# Designing a minibinder for a YopX domain protein

The target is a YopX protein domain-containing protein from Helicobacter cinaedi: MKASDFDFRVWNKKTKTFTYAKNDSKLTLGFSNKDCGEVELYAYYDGKPMCSSDIEMDLWSGFIDIDGEKTYERDIIDSDFSIYGLVFYEKGRFLVKHDLLDDVESLDKVIKYTTEVELAVVDNIHEKKLQTMS

The starting design is an 87-residue minibinder: GATIVVKLPHFSERKAKNLAVKARRNAERKSGKLVSVEAIVVDGVYALRVSSEDADVVRKTAAILRQIADIRAKIAAYRARKRRRRQ

## The site

The target offers hydrophobic side chains (Ile83, Tyr84, Leu100, Leu101, Val122, Leu130) among acidic ones (Asp67, Asp78, Asp80, Asp102, Asp103). The binder meets them with two helices and a loop. All structures and outcomes here are computed, not measured. Each step mutates the running best, initially the starting design, and is compared with it.

## Contacts along both helices

Q: Binder Arg29, in helix 1, packs against target Asp102 and hydrogen-bonds to its backbone. Is R29H predicted to make a weaker binder?

A: Not weaker, just about equivalent. His29 has no steady contact, which suggests the arginine's contacts are dispensable.

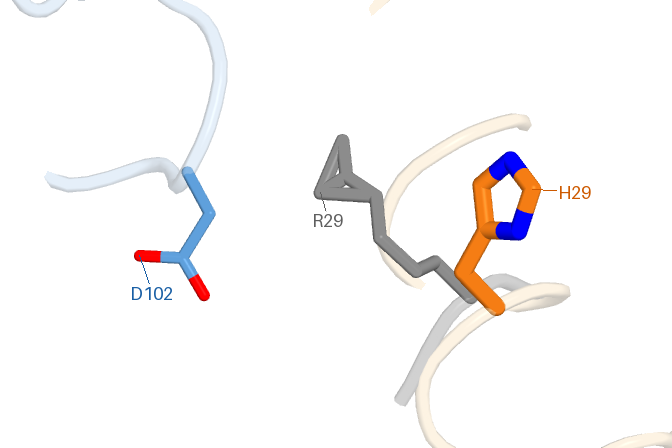
R29H near target Asp102, with the old side chain gray, the new one orange and target residues blue. Each close-up shows one of several predicted models, with close polar atoms joined by dashes; the discussion ignores those that don't recur across predictions.

Q: Binder Lys22 (helix 1) contacts target Phe81, His98, Asp99 and Asp103, and binder Arg79 (helix 2) contacts target Asp78, Glu118 and Val122. Do K22R and R79S together weaken the modelled interaction?

A: No, it is essentially unaffected. Arg22 moves the salt bridge from target Asp99 to Asp103 and adds Leu101, while Ser79 only grazes target Val122. A gain may offset a loss.

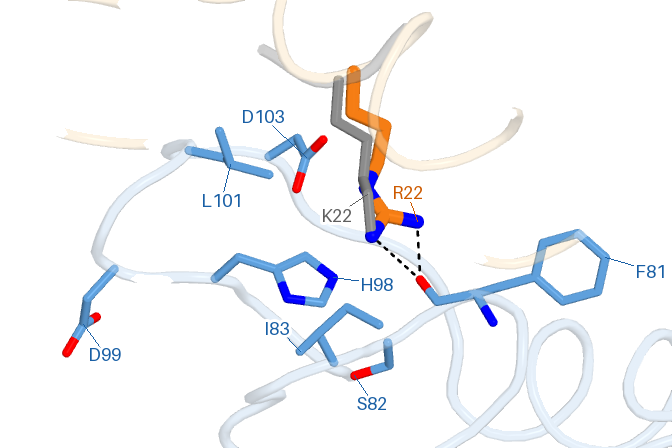
K22R with target Phe81, His98, Asp99, Leu101 and Asp103.

Q: In helix 1, binder Arg14 contacts target Asp80, Thr115 and Glu116, and binder Lys30 pairs with target Asp102. Assess whether R14Q with K30R damages predicted binding.

A: It doesn't; binding is stable. Both salt bridges go, but Gln14 and binder Ser12 hydrogen-bond to target Glu116, perhaps compensating.

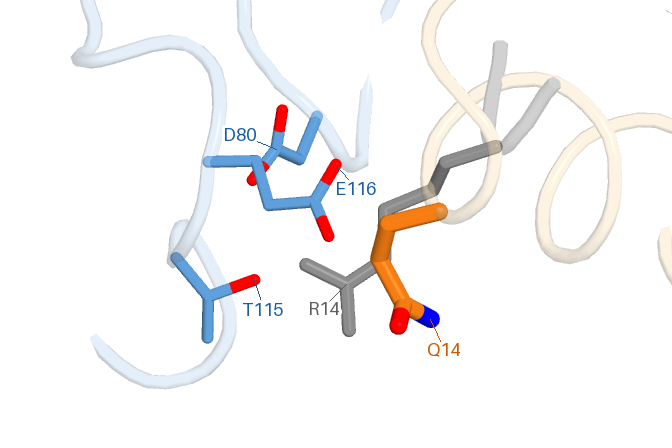
R14Q with target Asp80, Thr115 and Glu116.

Q: Binder Ala23 (helix 1) brushes target Leu101, and binder Ile71 (helix 2) rests on target Ile83 and Tyr84. What do A23V and I71L do to the complex's computed strength?

A: Nothing notable. Val23 still only brushes its neighbor, and Leu71 keeps target Tyr84, so these conservative swaps apparently add little.

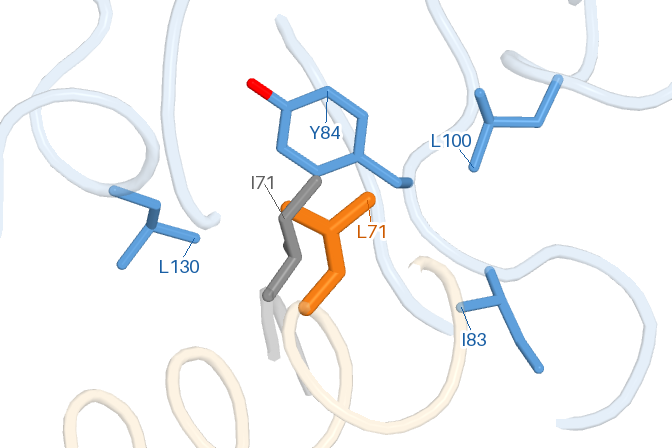
I71L with target Ile83 and Tyr84.

Q: Binder Lys22 forms a salt bridge with target Asp99, while binder Asp70 (helix 2) has no steady contact. True or false: K22R with D70A is predicted to favor binding.

A: True, and this becomes the running best. Arg22 pairs with target Asp103, hydrogen-bonds to His98 and the Phe81 backbone, and packs against Leu101. Binder Ile64 and Ile68 gain target Leu100. Arginine's broad tip may bridge more partners, and Ala70, though without steady contact, removes a negative charge near an acidic target. Neither mutation can be credited alone.

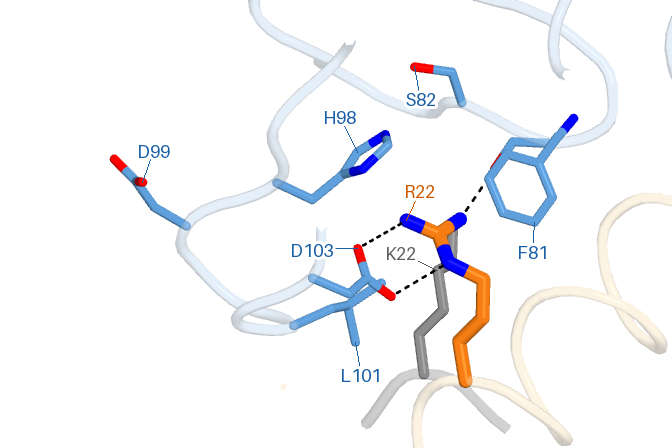
K22R with target Phe81, His98, Asp99, Leu101 and Asp103.

## The binder's tyrosine and arginines

Q: Binder Tyr78, in helix 2, lies against target Val122 and Leu130. Could Y78K boost predicted affinity?

A: No, it likely reduces binding. Lys78 hydrogen-bonds to the backbone of target Val122 but loses the packing, for which a ring seems better suited.

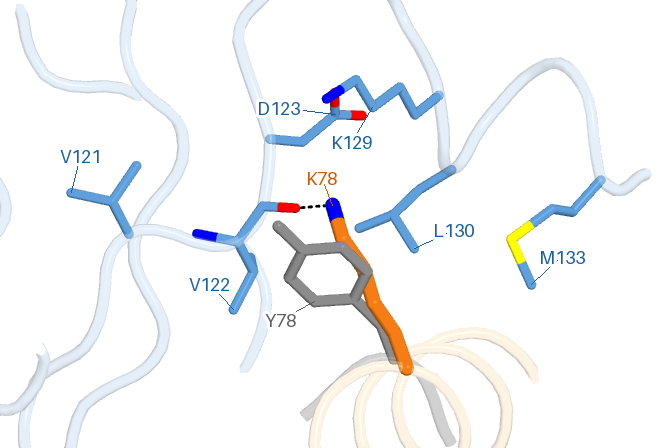
Y78K with target Val122 and Leu130.

Q: Binder Arg22 links target Phe81, His98, Leu101 and Asp103, and binder Arg29 holds target Asp102. Do R22H and R29Y make a weaker binder in the model?

A: Yes, much weaker. His22 retains some packing but no hydrogen bonds or salt bridge, and Tyr29 has no steady contact. Since R29H was tolerated, position 22 is the likelier cause, though tyrosine may carry its own cost.

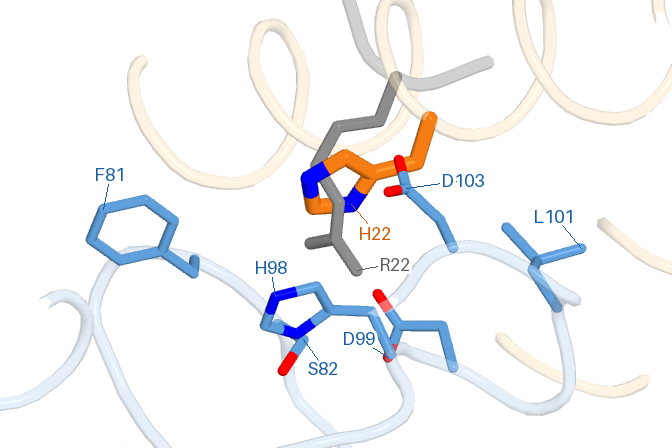
R22H with target Phe81, His98, Leu101 and Asp103.

Q: Binder Arg72, in helix 2, forms a salt bridge with target Asp78. Does R72H weaken the predicted interaction?

A: No, it tightens, and R72H joins K22R and D70A in the running best. His72 packs against target Ile83, and binder Lys74 regains target Leu130. A compact ring may fit here better than a long, charged chain, especially as binder Lys15 and Arg79 can also pair with target Asp78.

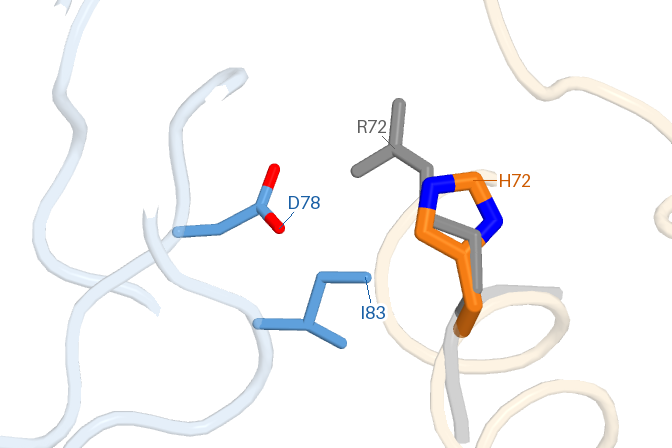
R72H with target Asp78 and Ile83.

## The loop and the ends of the interface

Q: Binder Phe11, in the loop, sits against target Ile83. Assess whether F11Y damages computed binding.

A: It does; binding suffers. Tyr11 touches the same residue, so the contacts don't explain the loss. The hydroxyl may be awkward in a hydrophobic spot.

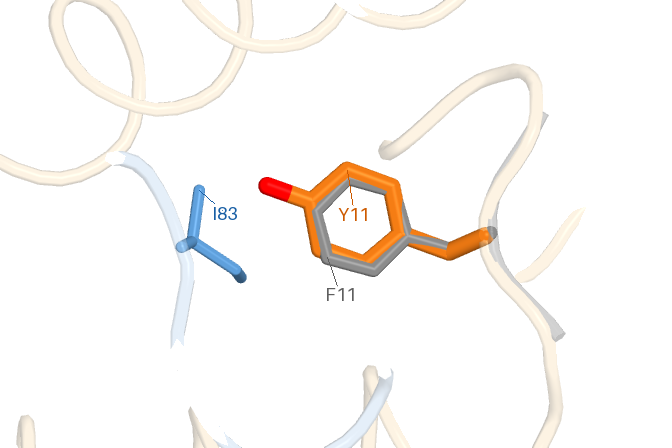
F11Y with target Ile83.

Q: In helix 2, binder Tyr78 covers target Val122, and binder Lys82 pairs with target Asp67. What do Y78N and K82E do to the modelled complex?

A: They weaken it. Asn78 merely grazes target Leu130, Glu82 has no steady contact, and binder Arg79 switches from target Asp78 to Asp67. Lost ring packing and charge repulsion could both contribute.

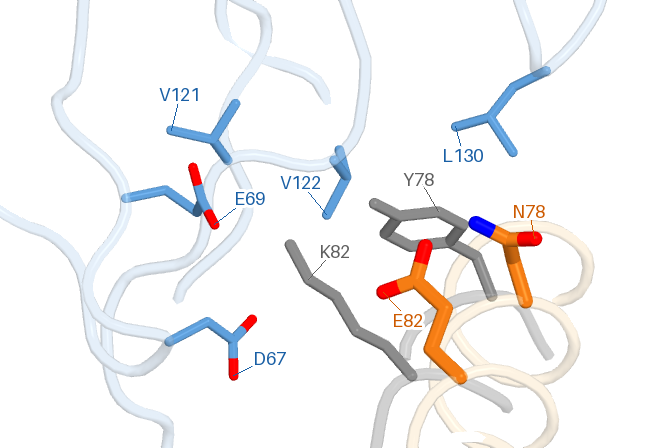
Y78N and K82E with target Asp67, Glu69, Val122 and Leu130.

Q: Binder Ile75 (helix 2) touches target Asp78, Tyr84, Val122 and Leu130, and binder Lys82 pairs with target Asp67. True or false: I75T with K82V would favor predicted binding.

A: False; it is essentially unaffected. Thr75 keeps target Asp78 and Val122, and Val82 gives up the salt bridge. Neither the extra packing nor that charge pair appears essential.

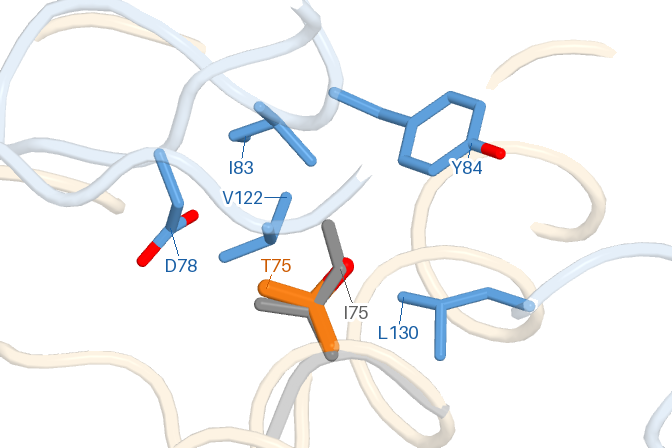
I75T with target Asp78, Tyr84, Val122 and Leu130.

Q: Binder Phe11 meets target Ile83, and binder Asn18 (helix 1) hydrogen-bonds to the backbone of target Asp80. Could F11W with N18K boost computed affinity?

A: No, it likely reduces binding sharply. Trp11 keeps its partner, Lys18 trades the hydrogen bond for packing against target Phe81, and binder Leu19 and Arg22 lose target Leu101. Either larger side chain might displace helix 1.

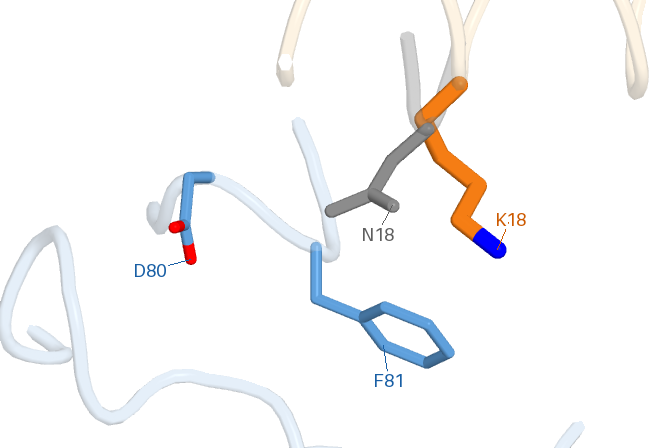
N18K with target Asp80 and Phe81.

Q: Binder Ile75 spans target Asp78, Tyr84, Val122 and Leu130. Is I75V expected to make a weaker binder?

A: No, an equivalent one. Val75 loses only target Leu130, so a smaller branched side chain seems sufficient.

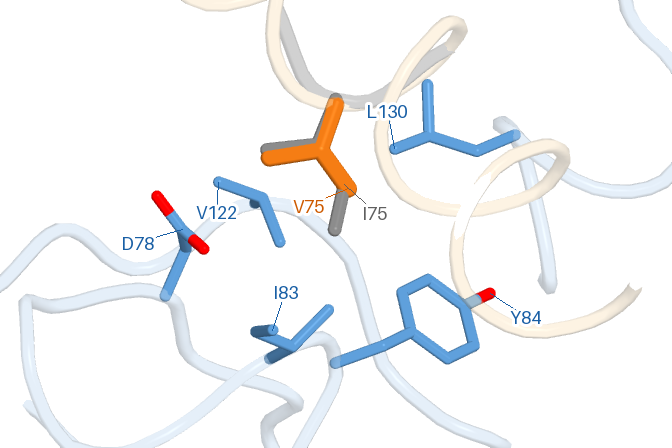
I75V with target Asp78, Tyr84, Val122 and Leu130.

Q: Binder Phe11 leans on target Ile83, and binder Arg29 hydrogen-bonds to the backbone of target Leu101 and Asp102. Do F11S and R29S weaken the predicted interaction?

A: Yes, they do. Neither serine makes steady contact. Given the single mutations at these positions, losing the phenyl ring is the more plausible cause.

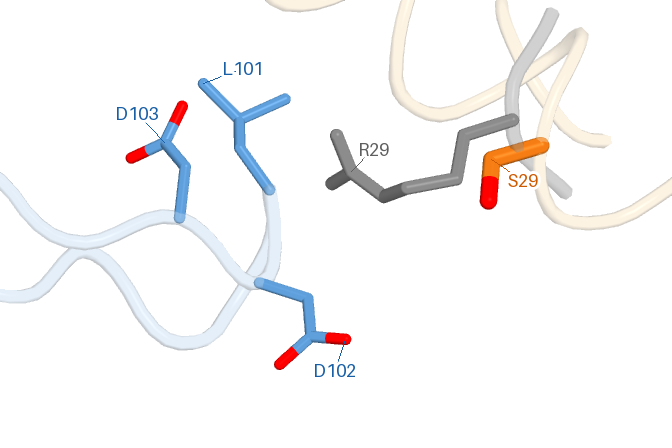
R29S with target Leu101 and Asp102.

## Around the hydrophobic patch

Q: Binder Leu19 (helix 1) touches target Leu101, and binder Ile68 (helix 2) nestles among target Ile83, Leu100 and Leu101. Assess whether L19I with I68R damages modelled binding.

A: It does, severely. Ile19 shifts to target Ile83 and Leu100, Arg68 turns to a salt bridge with target Asp99, and binder Phe11 loses its contact. A charge probably disrupts this hydrophobic cluster, though L19I may contribute.

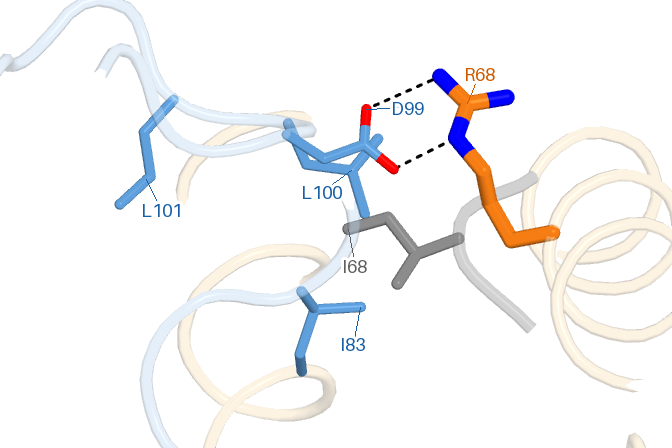
I68R with target Ile83, Asp99, Leu100 and Leu101.

Q: Binder Arg14 contacts target Asp80, Thr115 and Glu116, and binder Ile68 fills the hydrophobic cluster. What do R14N and I68L do to predicted binding strength?

A: Nothing notable. Asn14 keeps all three partners without the salt bridge, and Leu68 keeps target Leu100 and Leu101. Preserving polar and hydrophobic character, respectively, seems enough.

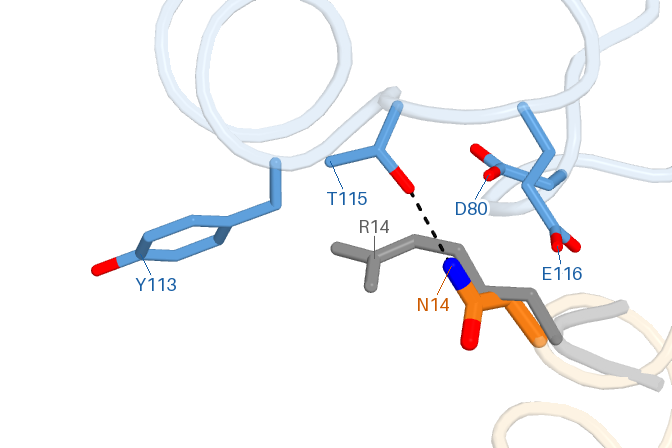
R14N with target Asp80, Thr115 and Glu116.

Q: Binder Ser12, in the loop, skims target Val117, and binder Leu19 touches target Leu101. True or false: S12R with L19M is expected to favor binding.

A: False; binding stays about the same. Arg12 engages target Glu116 and Val117, and Met19 adds target Ile83. However, binder Glu13 now lies near target Glu116, and repulsion may cancel any gain.

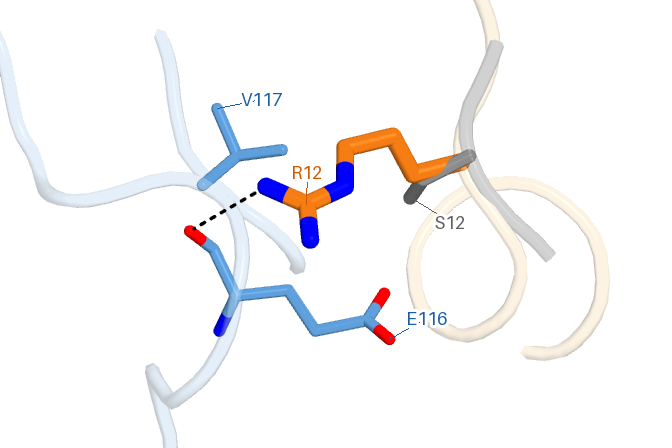
S12R with target Glu116 and Val117.

Q: Binder Ile71 rests on target Tyr84. Could I71L alone boost predicted affinity?

A: No, binding likely stays level. Leu71 makes the same contact, suggesting that either shape fits.

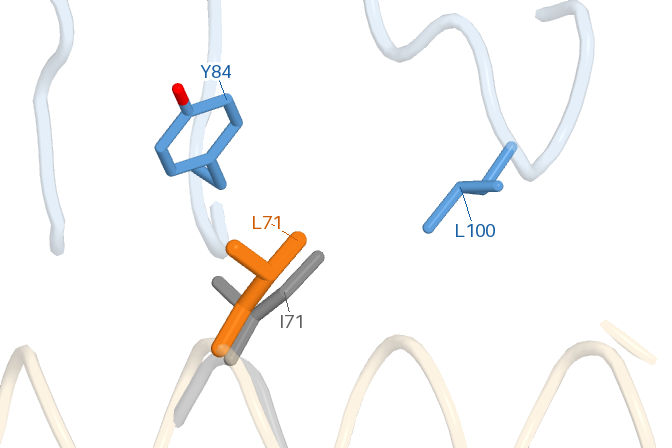
I71L with target Tyr84 and Leu100.

## The whole interface

The best design carries K22R, D70A and R72H, and is predicted to bind far better than the start, with a confidently modelled interface: GATIVVKLPHFSERKAKNLAVRARRNAERKSGKLVSVEAIVVDGVYALRVSSEDADVVRKTAAILRQIAAIHAKIAAYRARKRRRRQ

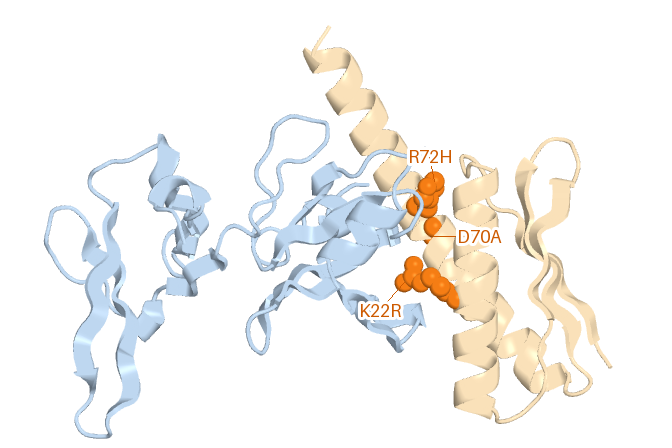
The final complex, with the target pale blue, the binder pale orange and the changed side chains as orange spheres.

The predictions favor hydrophobic cover for target Ile83, Leu100 and Leu101, with phenylalanine at binder position 11 and isoleucine or leucine at 68. Elsewhere on the binder, they prefer histidine over arginine at 72, also against target Ile83, and tyrosine at 78, against target Val122. The best-ranked polar arrangement has binder Arg22 reaching target Phe81, His98 and Asp103, alongside Ala70, with binder Asn18 bonded to the target's Asp80 backbone.

Binder positions 14, 29, 71 and 75 tolerate some change, and individual salt bridges often appear expendable. The predictions argue against replacing binder Phe11 or Tyr78. On the less direct evidence of paired mutations, they also disfavor a charge at 68, histidine at 22, lysine at 18 and an acid at 82, facing target Asp67.